# A minibinder along the sheet edge of a DUF4426 protein

The surface covered by this binder was a beta strand of the target, together with a neighboring strand and nearby loops. The target was a DUF4426 domain-containing protein from Cytophagales, possibly a single domain of it, and the binder had 83 residues. All structures and binding effects described here were computed, not measured.

Target sequence: MQIARQFLLAVLGGKYDDAYRMLAPEVKVSVSPVRFRAAAEPIYRQGQQRGAGIDLYRLGLRIGENDQVRWFYAFTFKSDSLVKAPQQLDVSFRDSAATGVLEFRMVPPAAESSPGSPR

Starting binder sequence: DNELIEYAIDVLEELKEEVKKVKREYGLDDFRLEIYFEISEEEEDEEGGPLPPVVVVDGDDEELARIIAEAFERIASIVMRRR

Structure prediction before any mutation:
């Protein structure tokens, strides 16, 4: 099973310690477990609303300025299978080996800014 | 599926090098682009092979059209050879 999928399933299941261990070493140096949990919580909350089932949607690479390369796996929620603009969950890596998570994000289709739940 | 993912990775590794070469040849160091396979499609070409990758270029419309024409010729050649 891909690290990208394992990482997202851990976040969606609220298993933040397991997800944190999957971060690349250089990310762990700069991001504490507390800050990681805060950053991952929006994905967890979406999973609670939509269900935690995900499918691999895209596998690719982004080539930027000065030939900087990032490999990415994009997932969609199974609940969005018939939706015209599905919510994407992106996980990125330094190389094709995909062994340590560099970045993760929720890509909204046209969502407003999301300041968090007012609870 | 593992076999489709391994194929996609192999193709993307080769495309990565060709794209860097094209960017260098045409002085496009500032351009950003994205190349990916859509995995969850049930669509296949008529020979049963996977669909070719999608290329998205972030640039001017006129420059984009020229870059796509040049890049597609090279990228399509790589995809065809690896089939």
């Amino acid at each position: 099973m891909q690290i990208a999928r394992q990482f997202l399933l851990a976040v969606l299941g609220g298993k933040y310690d397991d997800a944190y261990r999957m971060l690349a070493p250089e990310v762990k140096v700069s991001v504490s477990p507390v800050r990681f949990r805060a950053a991952a919580e929006p994905i967890y909350r979406q999973g609670q609303q939509r269900g935690a089932g995900i499918d691999l949607y895209r596998l690719g690479l982004r080539i930027g300025e000065n030939d900087q390369v990032r490999w990415f796996y994009a997932f969609t929620f199974k609940s969005d299978s018939l939706v015209k603009a599905p919510q994407q969950l992106d996980v990125s890596f330094r190389d094709s080996a995909a062994t340590g998570v560099l970045e993760f994000r929720m890509v909204p289709p046209a969502a407003e800014s999301s300041p968090g739940s007012p609870r | 599926d593992n076999e489709l993912i391994e194929y996609a990775i192999d193709v993307l590794e080769e495309l990565k090098e060709e794209v860097k070469k094209v960017k260098r040849e045409y002085g496009l160091d500032d351009f950003r682009l994205e190349i990916y396979f859509e995995i969850s499609e049930e669509e296949e070409d008529e020979e049963g092979g996977p669909l070719p990758p999608v290329v998205v270029v972030d640039g001017d419309d006129e420059e984009l059209a020229r870059i796509i024409a040049e890049a597609f010729e090279r990228i399509a050649s790589i995809v065809m050879r690896r089939r």

The binder's first strand paired with the target through backbone hydrogen bonds to target Tyr57, Leu59, Leu61 and Ile63. Its first helix lay alongside, covering target Leu59, Leu61, Val69 and Trp71. Each variant was made from the baseline, the best design up to that point, and compared with it.

## The binder's first strand and helix

The first variant had leucine in place of binder Arg32, which had rested against target Gly64. It was expected to equal the baseline in binding, and was not kept. The leucine touched target Arg62 and Ile63 instead, suggesting that this position could trade neighbors and lose its charge at little cost.

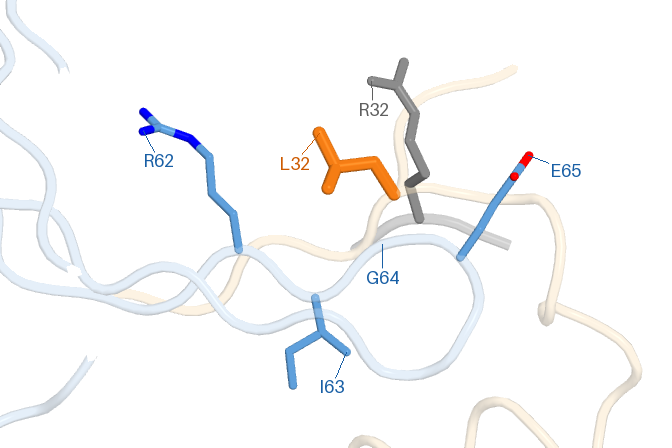
Leucine in place of binder Arg32 near target Arg62, Ile63, Gly64 and Glu65, with the old side chain gray, the new one orange and target residues blue. Each close-up shows one of several predicted models, with close polar atoms joined by dashes; the description keeps to bonds found in a majority of the models.

Next came valine in place of binder Leu12 and glycine in place of Leu33. Leu12 had covered target Leu59, Gly60, Leu61 and Trp71, while Leu33 had both packed against target Ile63 and hydrogen-bonded to its backbone. The predicted effect was detrimental, and the pair was dropped. Valine no longer reached Leu59, and glycine retained only the backbone bond. Either loss of hydrophobic contact, or glycine's flexibility within a strand, could have been responsible.

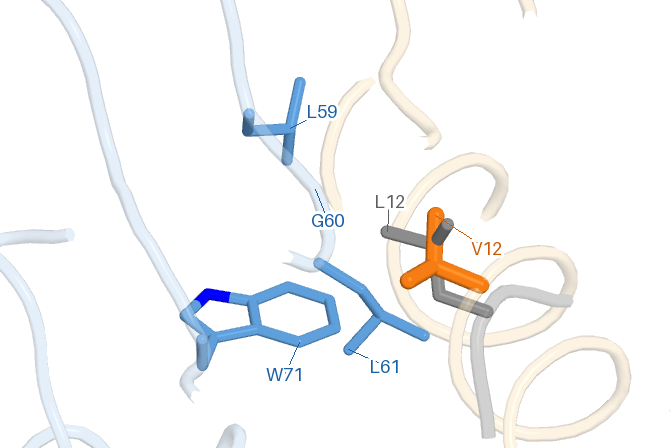
Valine in place of binder Leu12, with target Leu59, Gly60, Leu61 and Trp71.

Another variant combined phenylalanine in place of binder Leu12 with lysine in place of Ile9, which had only grazed target Leu59, Trp71, Tyr73 and Ser96. Predicted affinity was similar to the baseline's, so the starting design stayed. Lysine lay against target Trp71 and hydrogen-bonded to the backbone of Ser96. Phenylalanine kept leucine's contacts except Leu59, which binder Ala8 now touched. Gains and losses may have canceled.

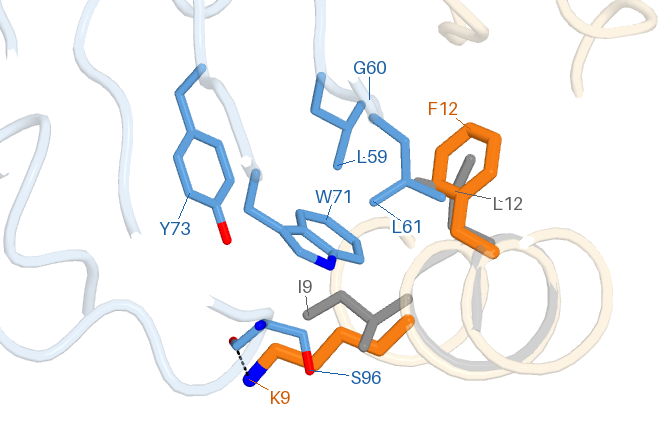
Phenylalanine in place of binder Leu12 and lysine in place of Ile9, with target Leu59, Leu61, Trp71 and Ser96.

## The middle of the paired strand

Valine was then tried in place of binder Ile35, which had packed against target Leu61 and shared a backbone hydrogen bond with it. The replacement was predicted to stabilize the complex, and this variant became the baseline. Valine made the same contacts, and binder Lys23 lost a hydrogen bond to target Gly64, so the contacts did not explain the gain. Perhaps the smaller residue, still beta-branched and thus suited to a strand, fitted more comfortably.

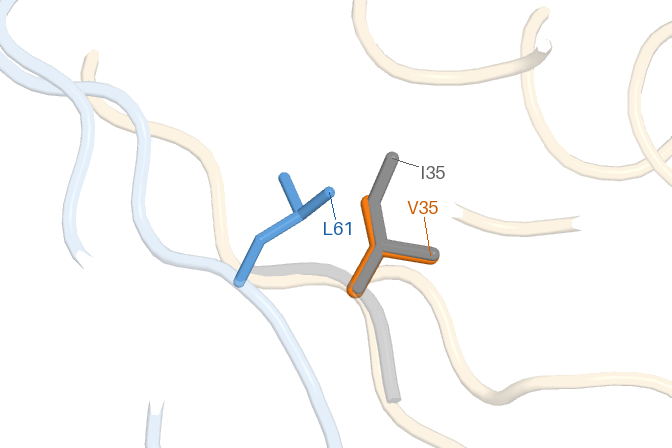
Valine in place of binder Ile35, beside target Leu61.

Asparagine went in place of binder Phe37, whose contact with the target was a backbone hydrogen bond to Leu59. The prediction was a looser binder, and Phe37 stayed. The backbone bond survived, leaving no obvious cause at this site. A small polar residue may have supported the binder's own fold less well than a large hydrophobic one.

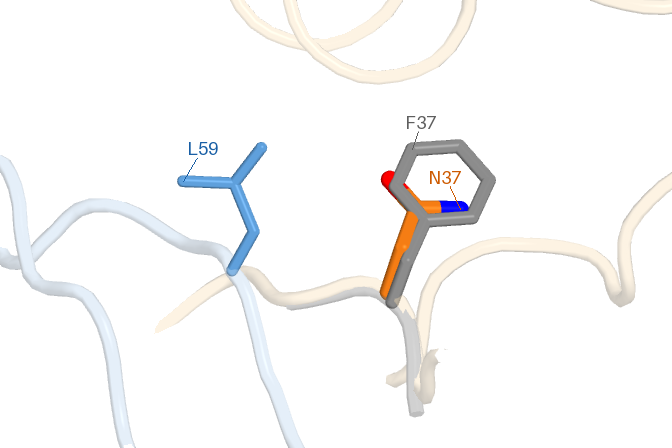
Asparagine in place of binder Phe37, beside target Leu59.

With methionine in place of binder Val35, the neighbor of target Leu61, the variant was expected to fall short of the baseline, and valine was retained. Methionine preserved both the packing and the backbone bond, and new polar contacts even appeared with target Gly64, Asn66 and Asp67. Those contacts did not account for the loss, but the three residues tried here suggested a preference for a compact side chain.

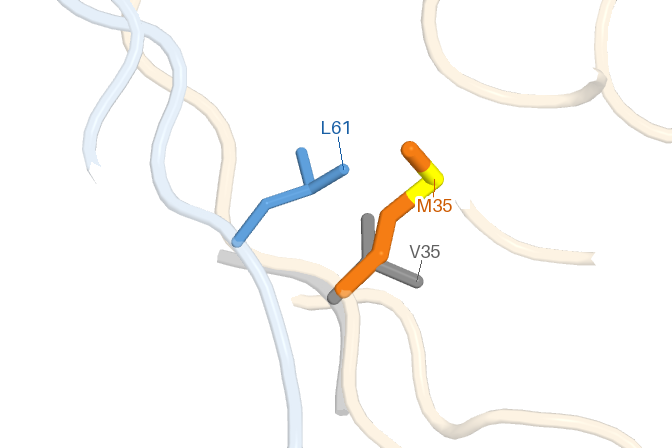
Methionine in place of binder Val35, beside target Leu61.

The following variant carried glutamine in place of binder Glu34 and arginine in place of Tyr36. Glu34 had lain against target Arg62 and Phe72, forming a salt bridge with the arginine, while Tyr36 had covered target Arg58 and Phe72. The computed effect was neutral, and the baseline stood. Both new residues kept the packing, although the salt bridge vanished and binder Arg36 brought a positive charge near target Arg58. Covering this surface may have mattered more than matching its charge.

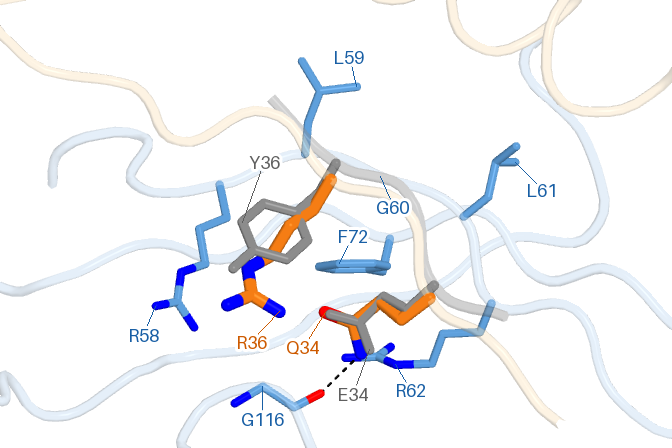
Glutamine in place of binder Glu34 and arginine in place of Tyr36, with target Arg58, Arg62 and Phe72.

## The target's tryptophan patch and arginine face

Alanine was placed at binder position 12, where leucine had spanned target Leu59, Gly60, Leu61 and Trp71. Predicted affinity was far lower than the baseline's, and leucine stayed. Alanine reached only Trp71, and new contacts from binder Ala8 and Ile39 to target Leu59 evidently did not compensate. This lone replacement suggested that the patch needed a sizable hydrophobic side chain, consistent with the earlier valine and phenylalanine variants.

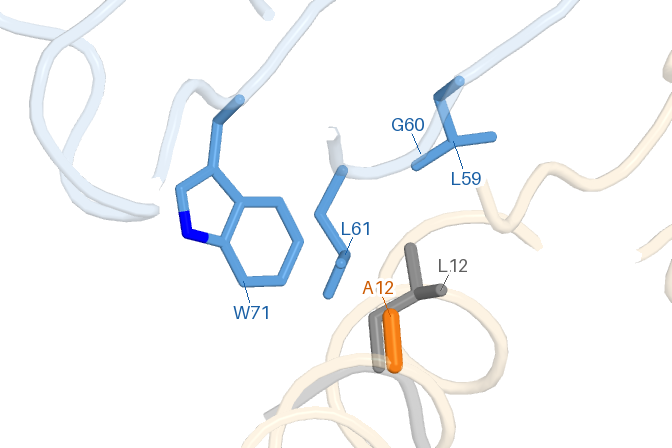
Alanine in place of binder Leu12, with target Leu59, Gly60, Leu61 and Trp71.

Isoleucine in place of binder Glu34 was paired with phenylalanine in place of Tyr36, changing the residues over target Arg62, Arg58 and Phe72. The pair was predicted to destabilize the complex and was set aside. Both side chains still covered the same target residues, but the salt bridge and the tyrosine hydroxyl were gone. Removing two polar groups beside arginines may have been costly, though their shares could not be separated.

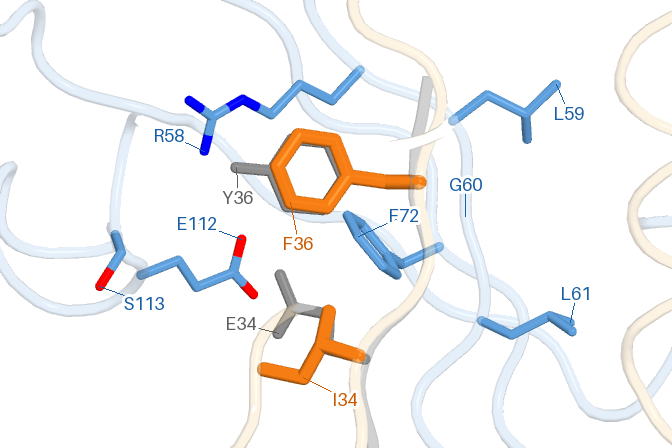
Isoleucine in place of binder Glu34 and phenylalanine in place of Tyr36, with target Arg58, Leu61 and Phe72.

Serine alone was then put in place of binder Glu34, the partner of target Arg62 and Phe72. The modelled binder was likely looser than the baseline and was discarded. Serine made only glancing contact with target Leu61 and Arg62. Since the glutamine variant had held level without a salt bridge, lost packing seemed the likelier cause.

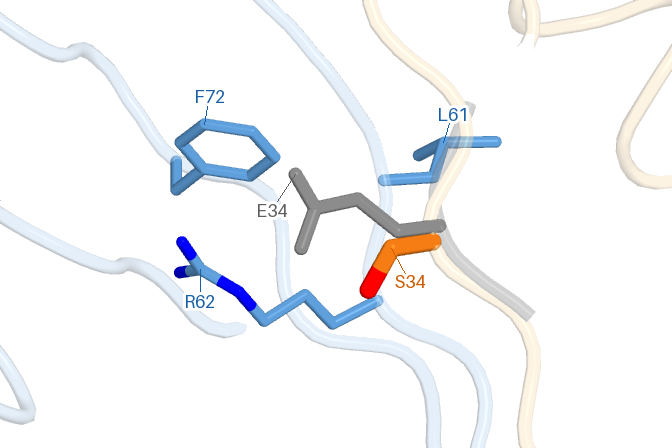
Serine in place of binder Glu34, with target Leu61, Arg62 and Phe72.

Isoleucine in place of binder Glu34 returned, now with glutamine in place of Lys23, a helix residue that had leaned on target Ile63. This variant was expected to bind less well than the baseline, and was not carried forward. Isoleucine again covered target Arg62 and Phe72 without a salt bridge, while glutamine left Ile63 and merely brushed target Asp67. Either loss could have contributed.

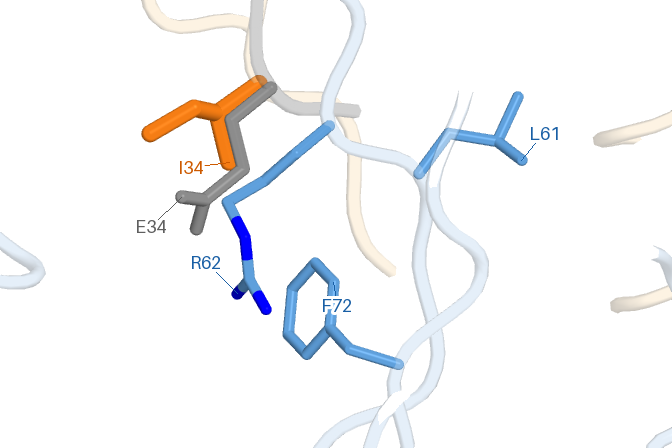
Isoleucine in place of binder Glu34, with target Leu61, Arg62 and Phe72.

## Along the helix and the flanks of the strand

One variant had histidine in place of binder Lys16, which had touched target Leu61 and Val69, and methionine in place of Phe37, the backbone partner of target Leu59. The predicted effect was neutral, leaving the baseline unchanged. Histidine added contact with target Ile63 and a hydrogen bond to Asp67, but binder Leu12 lost touch with target Gly60 and Leu61, a possible offset. Methionine kept the backbone bond and, unlike asparagine, remained hydrophobic.

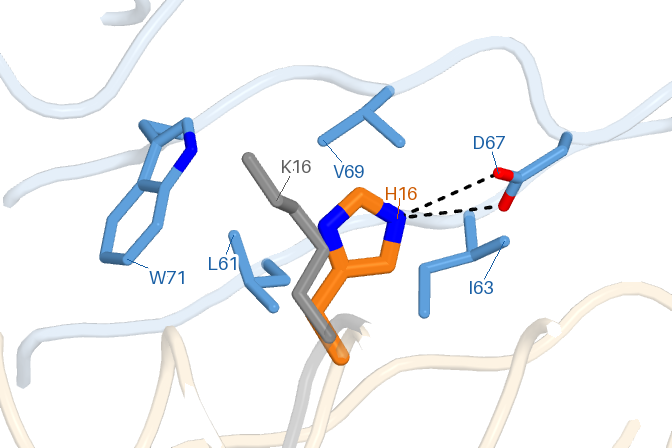
Histidine in place of binder Lys16, with target Leu61, Ile63, Asp67 and Val69.

Arginine in place of binder Glu38 came with alanine in place of the binder's own Phe72. Glu38 had packed against target Tyr57 and Arg58 and formed a salt bridge with the latter; binder Phe72, in the second helix, had no consistent target contact. Computed affinity was lower, and both replacements were dropped. The new arginine scarcely reached Tyr57, and the salt bridge was lost. Charge reversal was a plausible cause, but alanine might also have weakened the binder's fold.

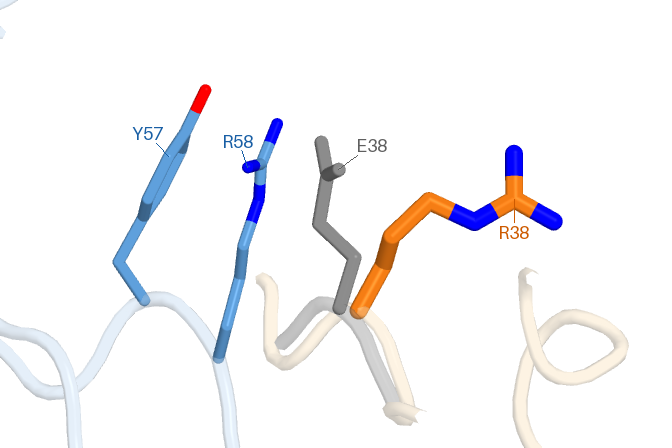
Arginine in place of binder Glu38, with target Tyr57 and Arg58.

Arginine was also tried in place of binder Glu34, which had met target Arg62 and Phe72. It was predicted to destabilize the complex and was not adopted. The arginine still touched target Arg62, but left Phe72 and sat near the positive charge of target Arg58. Repulsion may have contributed, although the loss of Phe72 contact, shared with serine, offered a common explanation.

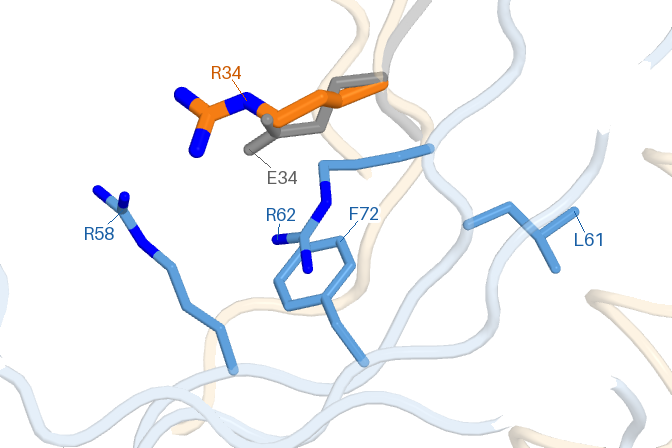
Arginine in place of binder Glu34, with target Arg58, Leu61, Arg62 and Phe72.

Isoleucines then went in place of both binder Leu33, the backbone partner of target Ile63, and Glu34, over target Arg62 and Phe72. The prediction was a tighter binder, which became the baseline. The backbone bond and packing persisted without the salt bridge, and binder Asp29 gained contact with target Glu65 and a hydrogen bond to the backbone of Asn66. Consecutive beta-branched residues may have steadied the strand. Ile34 had appeared in two less favorable variants, so its context seemed important, but neither isoleucine was tested alone.

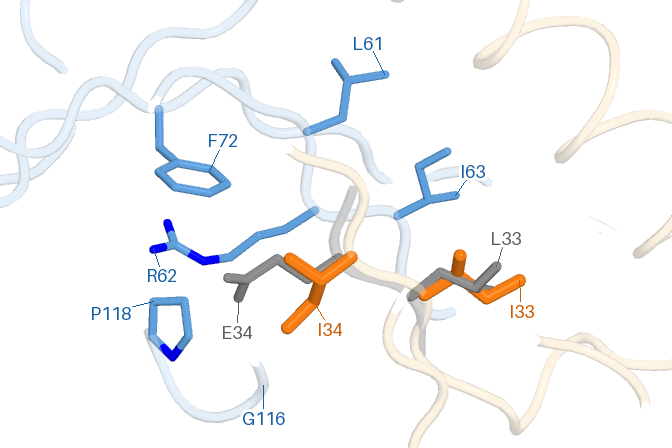
Isoleucines in place of binder Leu33 and Glu34, with target Leu61, Arg62, Ile63 and Phe72.

Glutamate in place of binder Arg32, which now only skimmed target Ile63, was combined with methionine in place of Phe37, opposite target Leu59. The variant was expected to match the baseline and was not kept. Glutamate lay against target Arg62 without forming a salt bridge, and methionine preserved the backbone bond. Both positions again appeared to allow some variation.

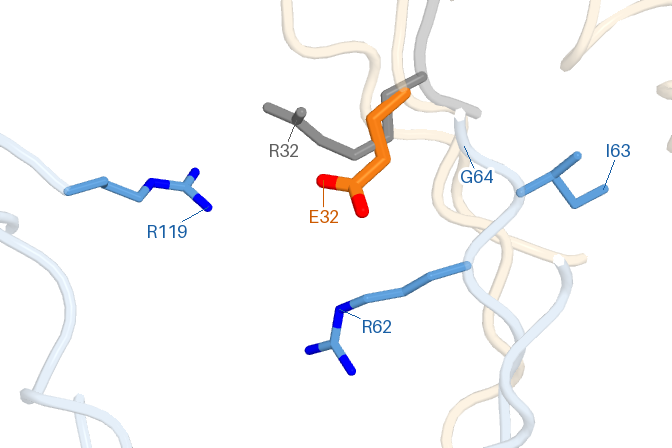
Glutamate in place of binder Arg32, with target Arg62, Ile63 and Gly64.

## The interface as a whole

The best design carried Ile33, Ile34 and Val35. It was predicted to bind far better than the starting design, and its interface was modelled with confidence.

Final binder sequence: DNELIEYAIDVLEELKEEVKKVKREYGLDDFRIIVYFEISEEEEDEEGGPLPPVVVVDGDDEELARIIAEAFERIASIVMRRR

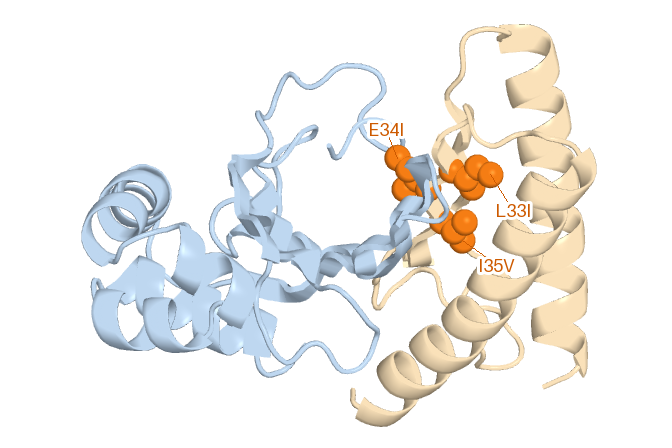
The final complex, with the target pale blue, the binder pale orange and the side chains that differ from the start as orange spheres.

The predictions favored a binder strand paired with target Tyr57 through Ile63, with compact valine at binder position 35 and, as a pair, isoleucines at 33 and 34. Position 34 appeared to need coverage of target Arg62 and Phe72, while its salt bridge was dispensable in some combinations. On the helix, position 12 called for a substantial hydrophobic residue such as leucine over target Leu59, Leu61 and Trp71. Less firmly, the predictions supported a large hydrophobic residue at 37, tyrosine at 36 and glutamate at 38, the latter two beside target Arg58. Binder position 32 was permissive.

The replacements to avoid, on these predictions, were alanine at binder position 12 above all, then serine or arginine at 34, methionine at 35 and asparagine at 37. Glycine at 33 and arginine at 38 were also suspect, though each was tested only alongside another replacement.